# A nanobody on a TPR-annotated helical protein: reading the interface residue by residue

The target is Tetratricopeptide TPR_4 from *Brevundimonas subvibrioides*, possibly just one domain of it. The binder is a nanobody, a single antibody domain that reaches its target mainly through three loops, CDR1 to CDR3.

Target sequence: MPEGRWAKILDLASDRAVRRPEIYHATRSGRHPGKLERVKIWRAIGNLTRAGLLTHTRQGFLATDDGRRALREAHRGQNG

Starting nanobody: EVQLVESGGGLVQAGGSLRLSCVASGIISSNAFLAWYRQPPGNERDWVATIVGGLTLYADSVKGRFTVSRDNAKNTLYLQMNSLEPEDTATYYCWDDDHSIWGQGTLVTVSS

Modelled complex:
Amino acid sequence: MPEGRWAKILDLASDRAVRRPEIYHATRSGRHPGKLERVKIWRAIGNLTRAGLLTHTRQGFLATDDGRRALREAHRGQNG
Amino acid sequence: EVQLVESGGGLVQAGGSLRLSCVASGIISSNAFLAWYRQPPGNERDWVATIVGGLTLYADSVKGRFTVSRDNAKNTLYLQMNSLEPEDTATYYCWDDDHSIWGQGTLVTVSS
Repeated sequence: MPEGRWAKILDLASDRAVRRPEIYHATRSGRHPGKLERVKIWRAIGNLTRAGLLTHTRQGFLATDDGRRALREAHRGQNG
Repeated sequence: EVQLVESGGGLVQAGGSLRLSCVASGIISSNAFLAWYRQPPGNERDWVATIVGGLTLYADSVKGRFTVSRDNAKNTLYLQMNSLEPEDTATYYCWDDDHSIWGQGTLVTVSS
């Protein structure tokens, strides 16, 4: 798994739409949970959405085809 | 901590070319999510291009004209802008998602 908040969010959202609380709990730092960590996660969700890697559905956030492709390319870079 | 510094903006005639640079002052992962955004005068900040995990993505309005790239040895993100139009006039910002930081911006003005 590539490091980075973007990769964790896209991996979580690859198979089904996920809501913000689930994203927060799955991607937050365990040592320093709080308002700042929540803001960083919310900002990452927003930037992934604006870049077309994530989409906001009625059921939550879901990785787009481009988002899943970005994750696969990052894995190839790690393995290659 | 990591800081981003954009440069290369300026005044250019329509049809011209310009290359923007964004130099990072700290360690940036080779898999980092890096992007260019722009804010036209009086408008919201718009996504322009992303380079992430070896993948490059572009807004429809710049496809075929702009190219994002990075040089990991120089800790630098680039935006090559060709066939510039007056509508490309904006302050251009680079973004590093891993560190959740913006650069200060560099102004690009495209004259008709």

Both chains are numbered sequentially as shown, not by an antibody scheme. The target site is mostly helical. It offers greasy surface at W6, L48 and L53, a polar spot at N47, and many charges: basic R5, K40, R43, R50 and R69, with acidic D66 and E73 among them. On the starting binder, F33 (CDR1) and V52 (CDR2) meet W6, L55 (CDR2) lies along R69, A70 and E73, and W95 and S100 (CDR3) face R43 and K40.

Structures and outcomes here are all computed: the effects on binding are reasonable guesses from a structure prediction model, and nothing has been measured.

## CDR1 and CDR2 over the greasy patch

The first candidate carries V52->L in CDR2. It ranks worse than the starting design, which stays the working design. V52 rests against the target's W6, whereas the model does not place L52 reliably. Both side chains are nonpolar, so greasiness alone doesn't explain the result; the difference in size and shape may matter.

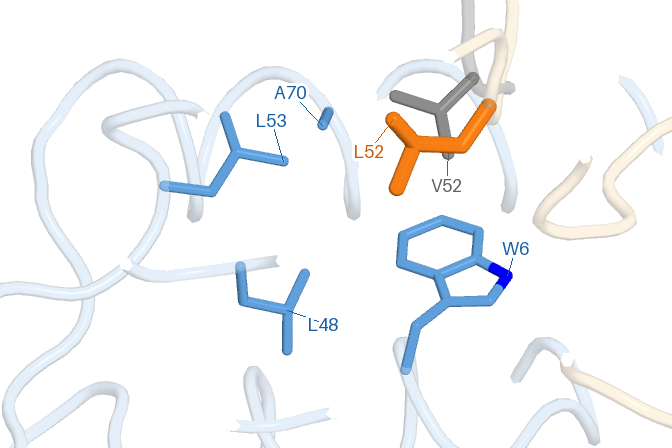
V52->L on the binder, with the old side chain gray, the new one orange, and target residues W6, L48, L53 and A70 in blue. Here and below, any dashes link polar atoms that lie close in one sampled model; the text counts only contacts that most of the models share.

The next candidate combines F33->L in CDR1 with L55->F in CDR2. It ranks better, and both edits are carried forward. F33 touches the target's W6, L48 and L53, while L33 keeps only W6. F55 holds on to R69, A70 and E73 and adds D66, and the hydrogen bond from S100 to R5 disappears. The broader aromatic ring at 55 may help, but the pair was tested together, so neither edit can take the credit.

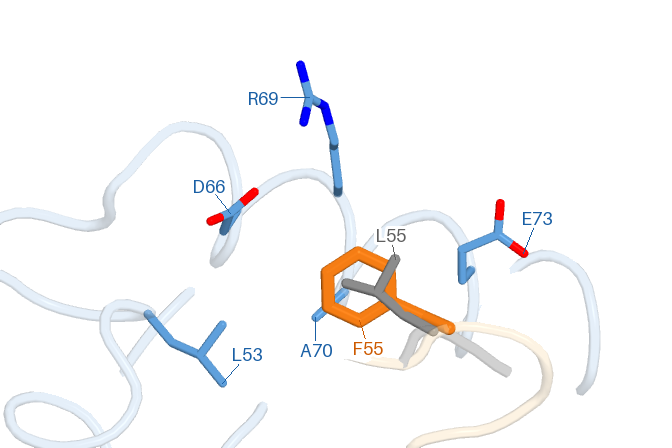
L55->F on the binder, beside target residues L53, D66, R69, A70 and E73.

## CDR3 beside the basic residues

A single edit, S100->A, comes next in CDR3. The modelled interaction gets stronger, and A100 joins the working design. S100 sits against the target's K40 and makes a backbone hydrogen bond to R43; A100 keeps the K40 contact, but that hydrogen bond is no longer seen. Nearby, D97 now reaches A44 and L48, and D98 reaches G4. Apparently the serine's polar group is not needed here.

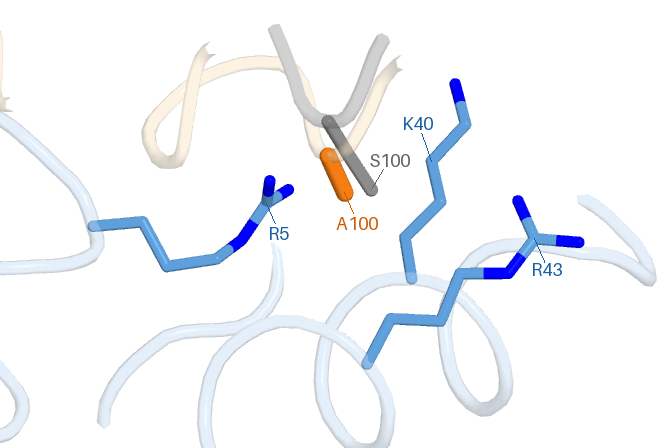
S100->A on the binder, beside target residues R5, K40 and R43.

Two neighbouring acidic residues change in the following candidate: D97->I and D98->W. It ranks far worse, and the working design is unchanged. Before the edits, D97 touches the target's W6, A44 and L48, while D98 meets G4 and hydrogen-bonds with R5 through its backbone and, separately, from its side chain to R5's backbone. Neither replacement settles into a trusted position. Removing two negative charges beside basic R5 is a likely cost, though the test cannot divide it between them.

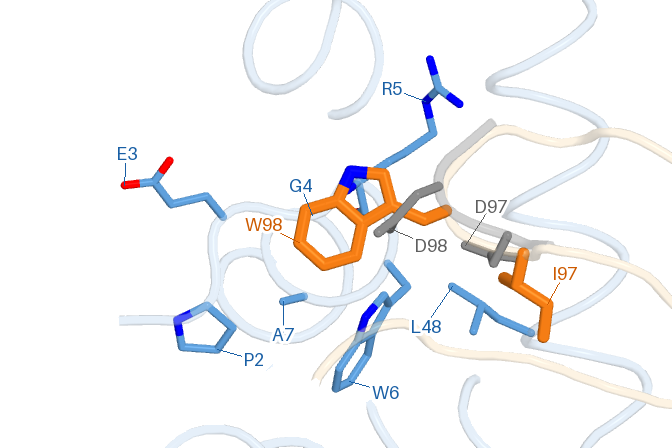
D97->I and D98->W, laid onto the earlier design's pose, near target residues P2, E3, G4, R5, W6, A7 and L48.

## CDR1 and CDR2 along the charged helix

Next come N31->D in CDR1 and F55->Y in CDR2. This candidate is predicted to weaken binding, and neither edit is kept. D31 retains the backbone hydrogen bond to the target's W6 but trades contact with A74 for contact with P2. Y55 keeps the neighbours of F55 and gains hydrogen bonds to D66 and R69. On contacts alone this looks like a fair exchange, so they don't explain the drop.

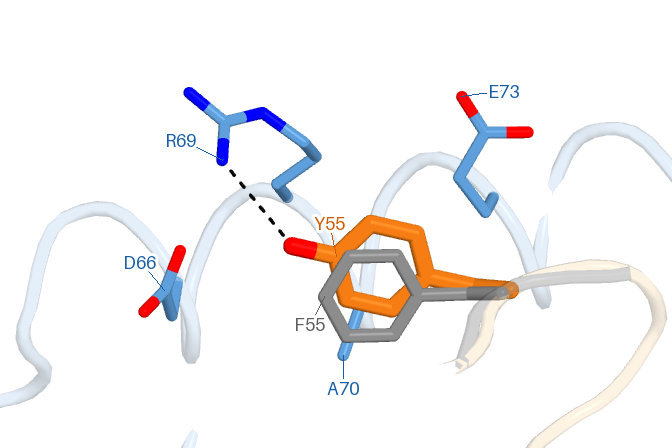
F55->Y on the binder, beside target residues D66, R69, A70 and E73.

Three edits arrive together in the next candidate: L33->G, L57->V and D97->L. It falls far behind in the prediction, and the working design stands. The originals cover a good stretch of the target: L33 on W6, L57 on L53 and D66, D97 on W6, A44 and L48. None of the three replacements is placed with confidence. Glycine has no side chain to offer W6, which may contribute, but the blame can't be assigned to one edit.

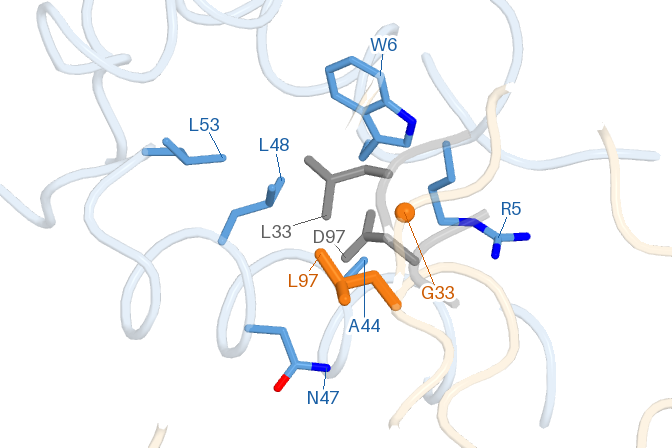
L33->G and D97->L on the binder, near target residues R5, W6, A44, N47, L48 and L53.

F55->V is tested alone. The modelled interaction gets much weaker, and F55 stays. V55 still touches the target's R69, A70 and E73, so the list of direct partners hardly changes. Elsewhere, Y37 swaps its hydrogen bond to the backbone of N47 for one to its side chain, D97 leaves L48, and D98 leaves G4. The likeliest reason is size: valine is smaller than phenylalanine and has no aromatic ring to spread over this surface.

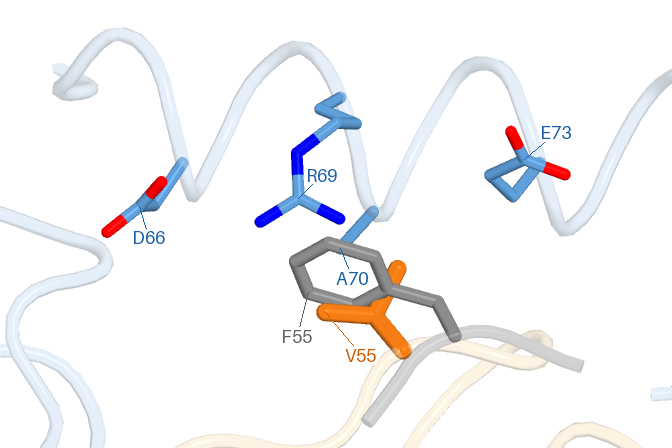
F55->V on the binder, beside target residues D66, R69, A70 and E73.

Another triple follows: N31->I, L33->F and F55->R. It ranks far worse and is set aside. I31 keeps the N31 contacts and adds the target's Q78, and F33 spreads over W6, L48, A51 and L53. R55 forms a salt bridge with D66 but loses E73 and lies close to R69, which carries the same charge. That repulsion may offset the salt bridge, although three edits are mixed here.

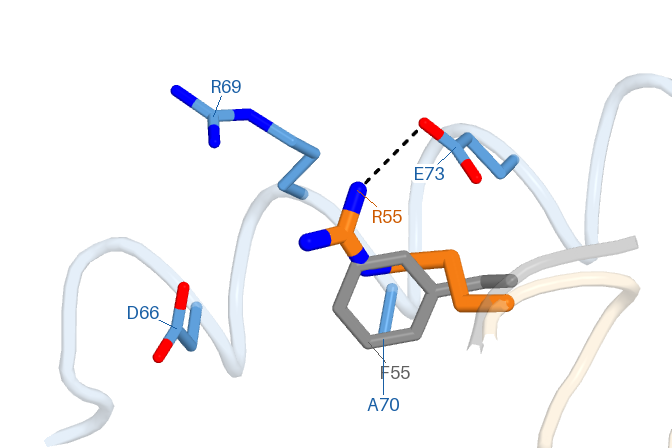
F55->R on the binder, beside target residues D66, R69, A70 and E73.

L33->V, L57->H and H99->E make up the next candidate. It, too, ranks far worse, leaving the working design as it was. L33 had been touching the target's W6, and L57 had covered L53 and D66, while H99 had only marginal contact with R5 and K40. No replacement gets a dependable position, so the contacts can't say which edit does the harm.

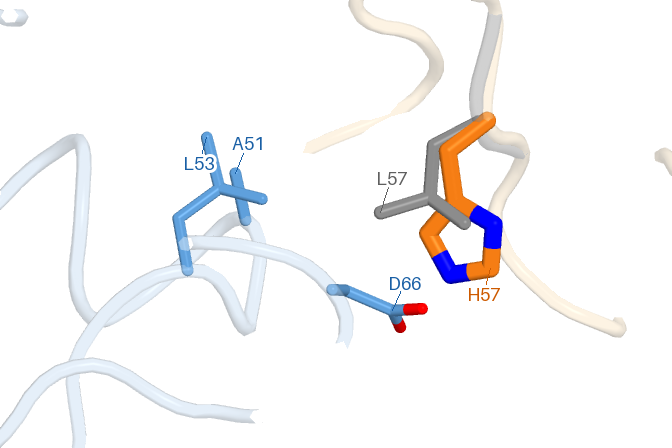
L57->H, laid onto the earlier design's pose, near target residues A51, L53 and D66.

## CDR2 between W6 and E73

Three CDR2 edits come as a set: V52->I, G54->R and L57->A. The candidate comes out ahead in the prediction, and all three are carried forward. I52 stays on the target's W6 and exchanges A70 for L53. R54, replacing a glycine with no steady contact, forms a salt bridge with E73 despite lying near R69. A57 moves from L53 and D66 to R50 and A51. The whole pose shifts: N31 now touches W6 and L33 touches N47, while W47 leaves A51. Opposite charges at R54 and E73 offer a plausible gain, but the set doesn't isolate it.

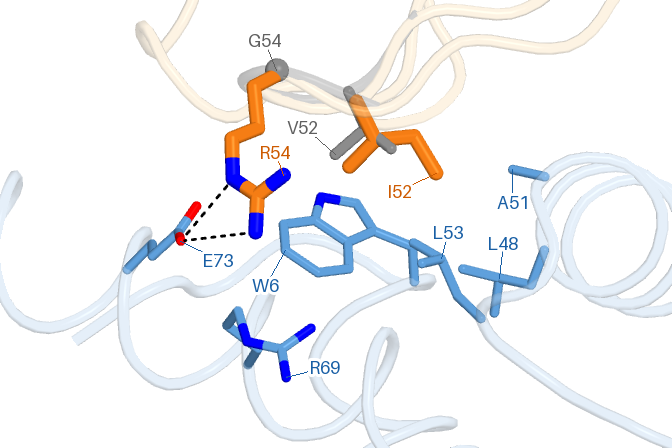
V52->I and G54->R, with the old binder laid onto the new pose, near target residues W6, L48, A51, L53, R69 and E73.

R54->K in CDR2 is then paired with W95->F in CDR3. The result is far worse, and R54 and W95 both remain. K54 keeps the salt bridge with the target's E73 but loses the closer packing against it. F95 still lies on R43, as W95 does, and N31 lets go of W6. These changes are too modest to account for so large a drop.

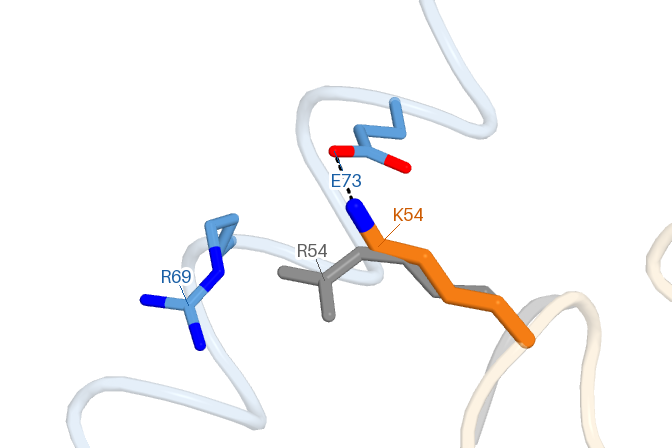
R54->K on the binder, beside target residues R69 and E73.

A57->K is a lone edit. It ranks worse, so A57 stays. K57 gains a salt bridge with the target's D66 and a hydrogen bond to the backbone of A51. Yet the pose shifts again: N31 loses W6 and A74, and L33 loses N47, although Y37 and W47 recover contacts with N47 and A51. The new charge pairing apparently doesn't repay what CDR1 gives up.

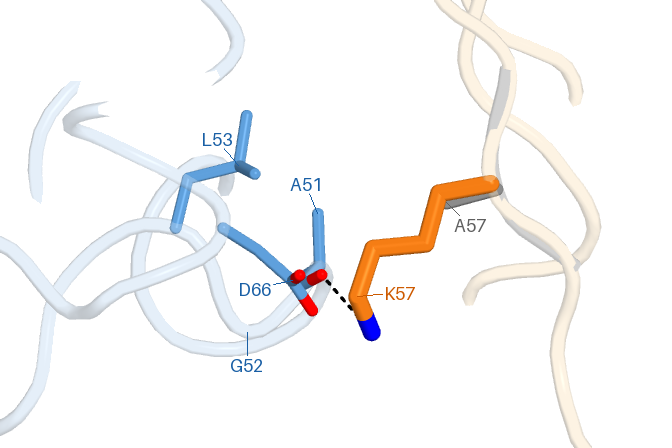
A57->K, with the old binder laid onto the new pose, near target residues A51, G52, L53 and D66.

## D97 and the ring of contacts at N47

D97->L now appears by itself in CDR3. The modelled interaction becomes far weaker, and D97 stays. In the working design D97 makes a salt bridge with the target's R5, along with a backbone hydrogen bond to it. L97 has neither, only a marginal touch on L48. W47 also loses its hydrogen bond to N47, T50 its packing there, and I52 its contact with L53. An uncharged side chain cannot pair with R5, which is probably a large part of the loss.

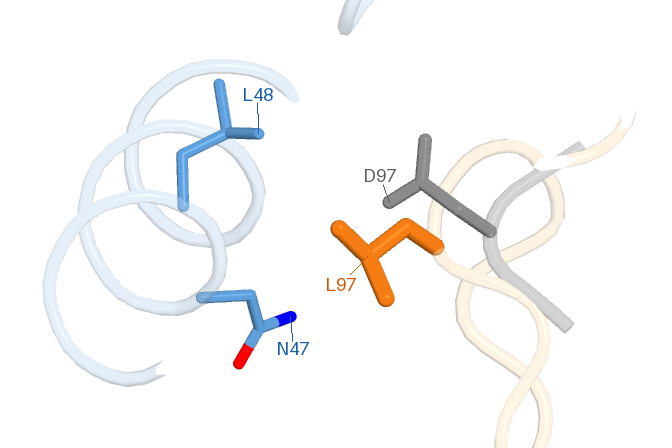
D97->L, with the old binder laid onto the new pose, near target residues N47 and L48.

L33->F, also alone, returns CDR1 to the residue it began with. It ranks far worse, and L33 is retained. F33 keeps the target's W6 and N47 and even adds L48. Around it, however, N31 loses W6, and T50 loses both its hydrogen bond and its packing at N47. The bulkier ring may crowd out these neighbours.

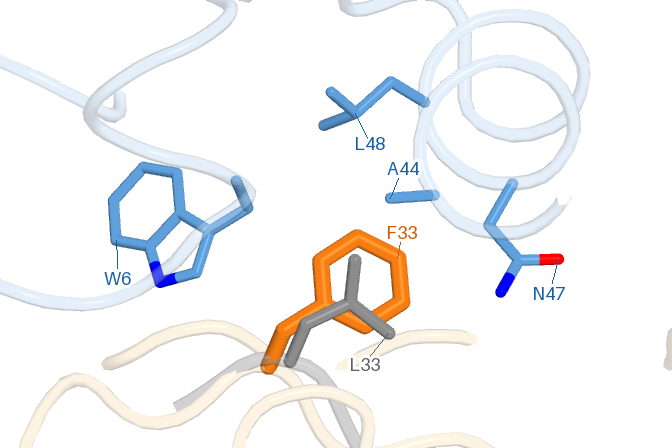
L33->F on the binder, beside target residues W6, A44, N47 and L48.

The next candidate has A32->Y and L33->P in CDR1 with F55->W in CDR2. It is predicted to bind far more weakly, and none of the edits is kept. Y32 finds no steady partner, and P33 holds the target's W6 but not N47. W55 covers everything F55 does and adds R69 and E73. Meanwhile N31 loses its backbone hydrogen bond to W6, and Y37 and W47 lose theirs to N47. The extra aromatic surface seems not to make up for those polar losses.

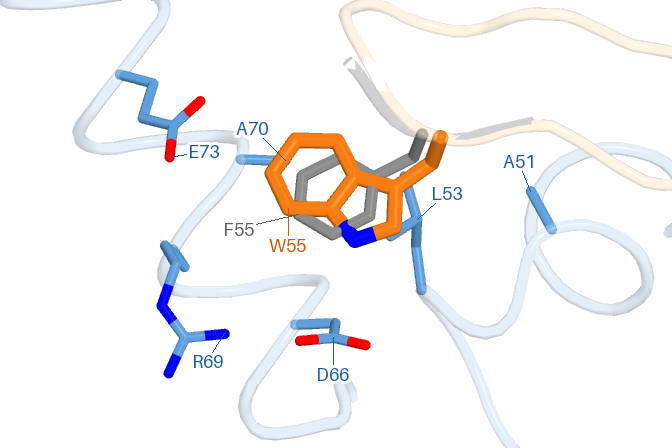
F55->W on the binder, beside target residues A51, L53, D66, R69, A70 and E73.

T50->L and A57->Q, both in CDR2, are tried together. This candidate ranks far worse, and the working design is unchanged. T50 hydrogen-bonds to the target's N47; L50 has no polar group to do so and rests on A51 instead. Q57 hydrogen-bonds to the backbone of A51 but gives up its packing on R50 and A51. W47 loses its hydrogen bond to N47, L33 its contact there, and N31 its contact with W6. Losing polar partners for N47 is a reasonable suspect, but the two edits are not separated.

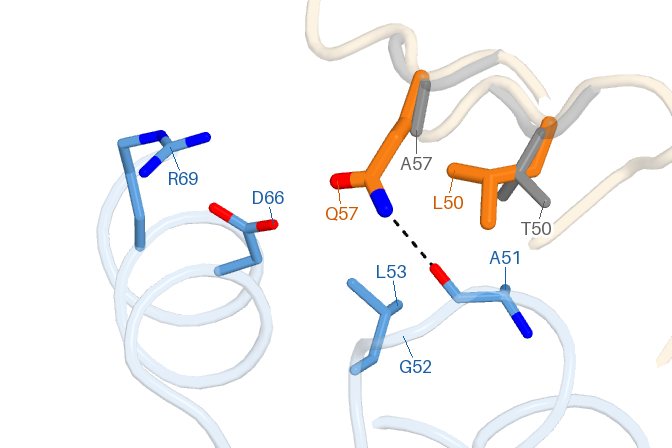
T50->L and A57->Q, with the old binder laid onto the new pose, near target residues A51, G52, L53, D66 and R69.

The best design overall is therefore the one carrying F33->L, V52->I, G54->R, L55->F, L57->A and S100->A. It ranks far better than the start, with a confidently modelled interface.

Final nanobody: EVQLVESGGGLVQAGGSLRLSCVASGIISSNALLAWYRQPPGNERDWVATIIGRFTAYADSVKGRFTVSRDNAKNTLYLQMNSLEPEDTATYYCWDDDHAIWGQGTLVTVSS

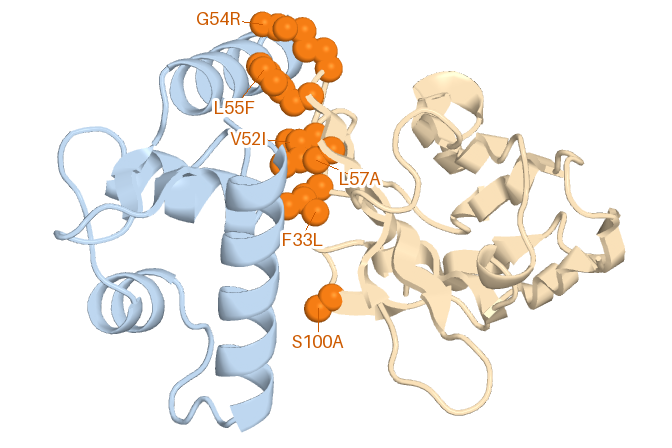
The whole final complex, with the target in pale blue, the binder in pale orange, and the side chains that differ from the start as orange spheres.

## What this target wants from a binder

The clearest preference is for an acid at binder position 97, facing the target's basic R5: leucine fails badly there even as the only edit. Position 55 favors phenylalanine over L53, D66 and A70. Valine alone is much worse, and candidates with tyrosine, arginine or tryptophan also lose, though always alongside other edits.

At position 33 the predictions favor leucine, large enough to meet W6 and N47 without disturbing N31 and T50. Phenylalanine alone is far worse; glycine, valine and proline appear only in losing combinations. Position 100 takes a small, nonpolar alanine by K40.

The rest of CDR2 is less certain. Isoleucine at 52, arginine at 54 and alanine at 57 succeed as a set, so their separate shares are unknown. Still, leucine at 52 lost to the original valine, and lysine at 57 lost to alanine despite its salt bridge. T50, W47 and Y37 together give N47 its polar partners, and contacts there vanish in several of the weaker candidates.

What the predictions advise against is removing the acid near R5, placing more positive charge near R69 without a clear acidic partner, or judging an edit only by its own new contacts. Several edits here gain a hydrogen bond, a salt bridge or more surface and still rank lower, often while neighbouring residues lose their hold on W6 or N47.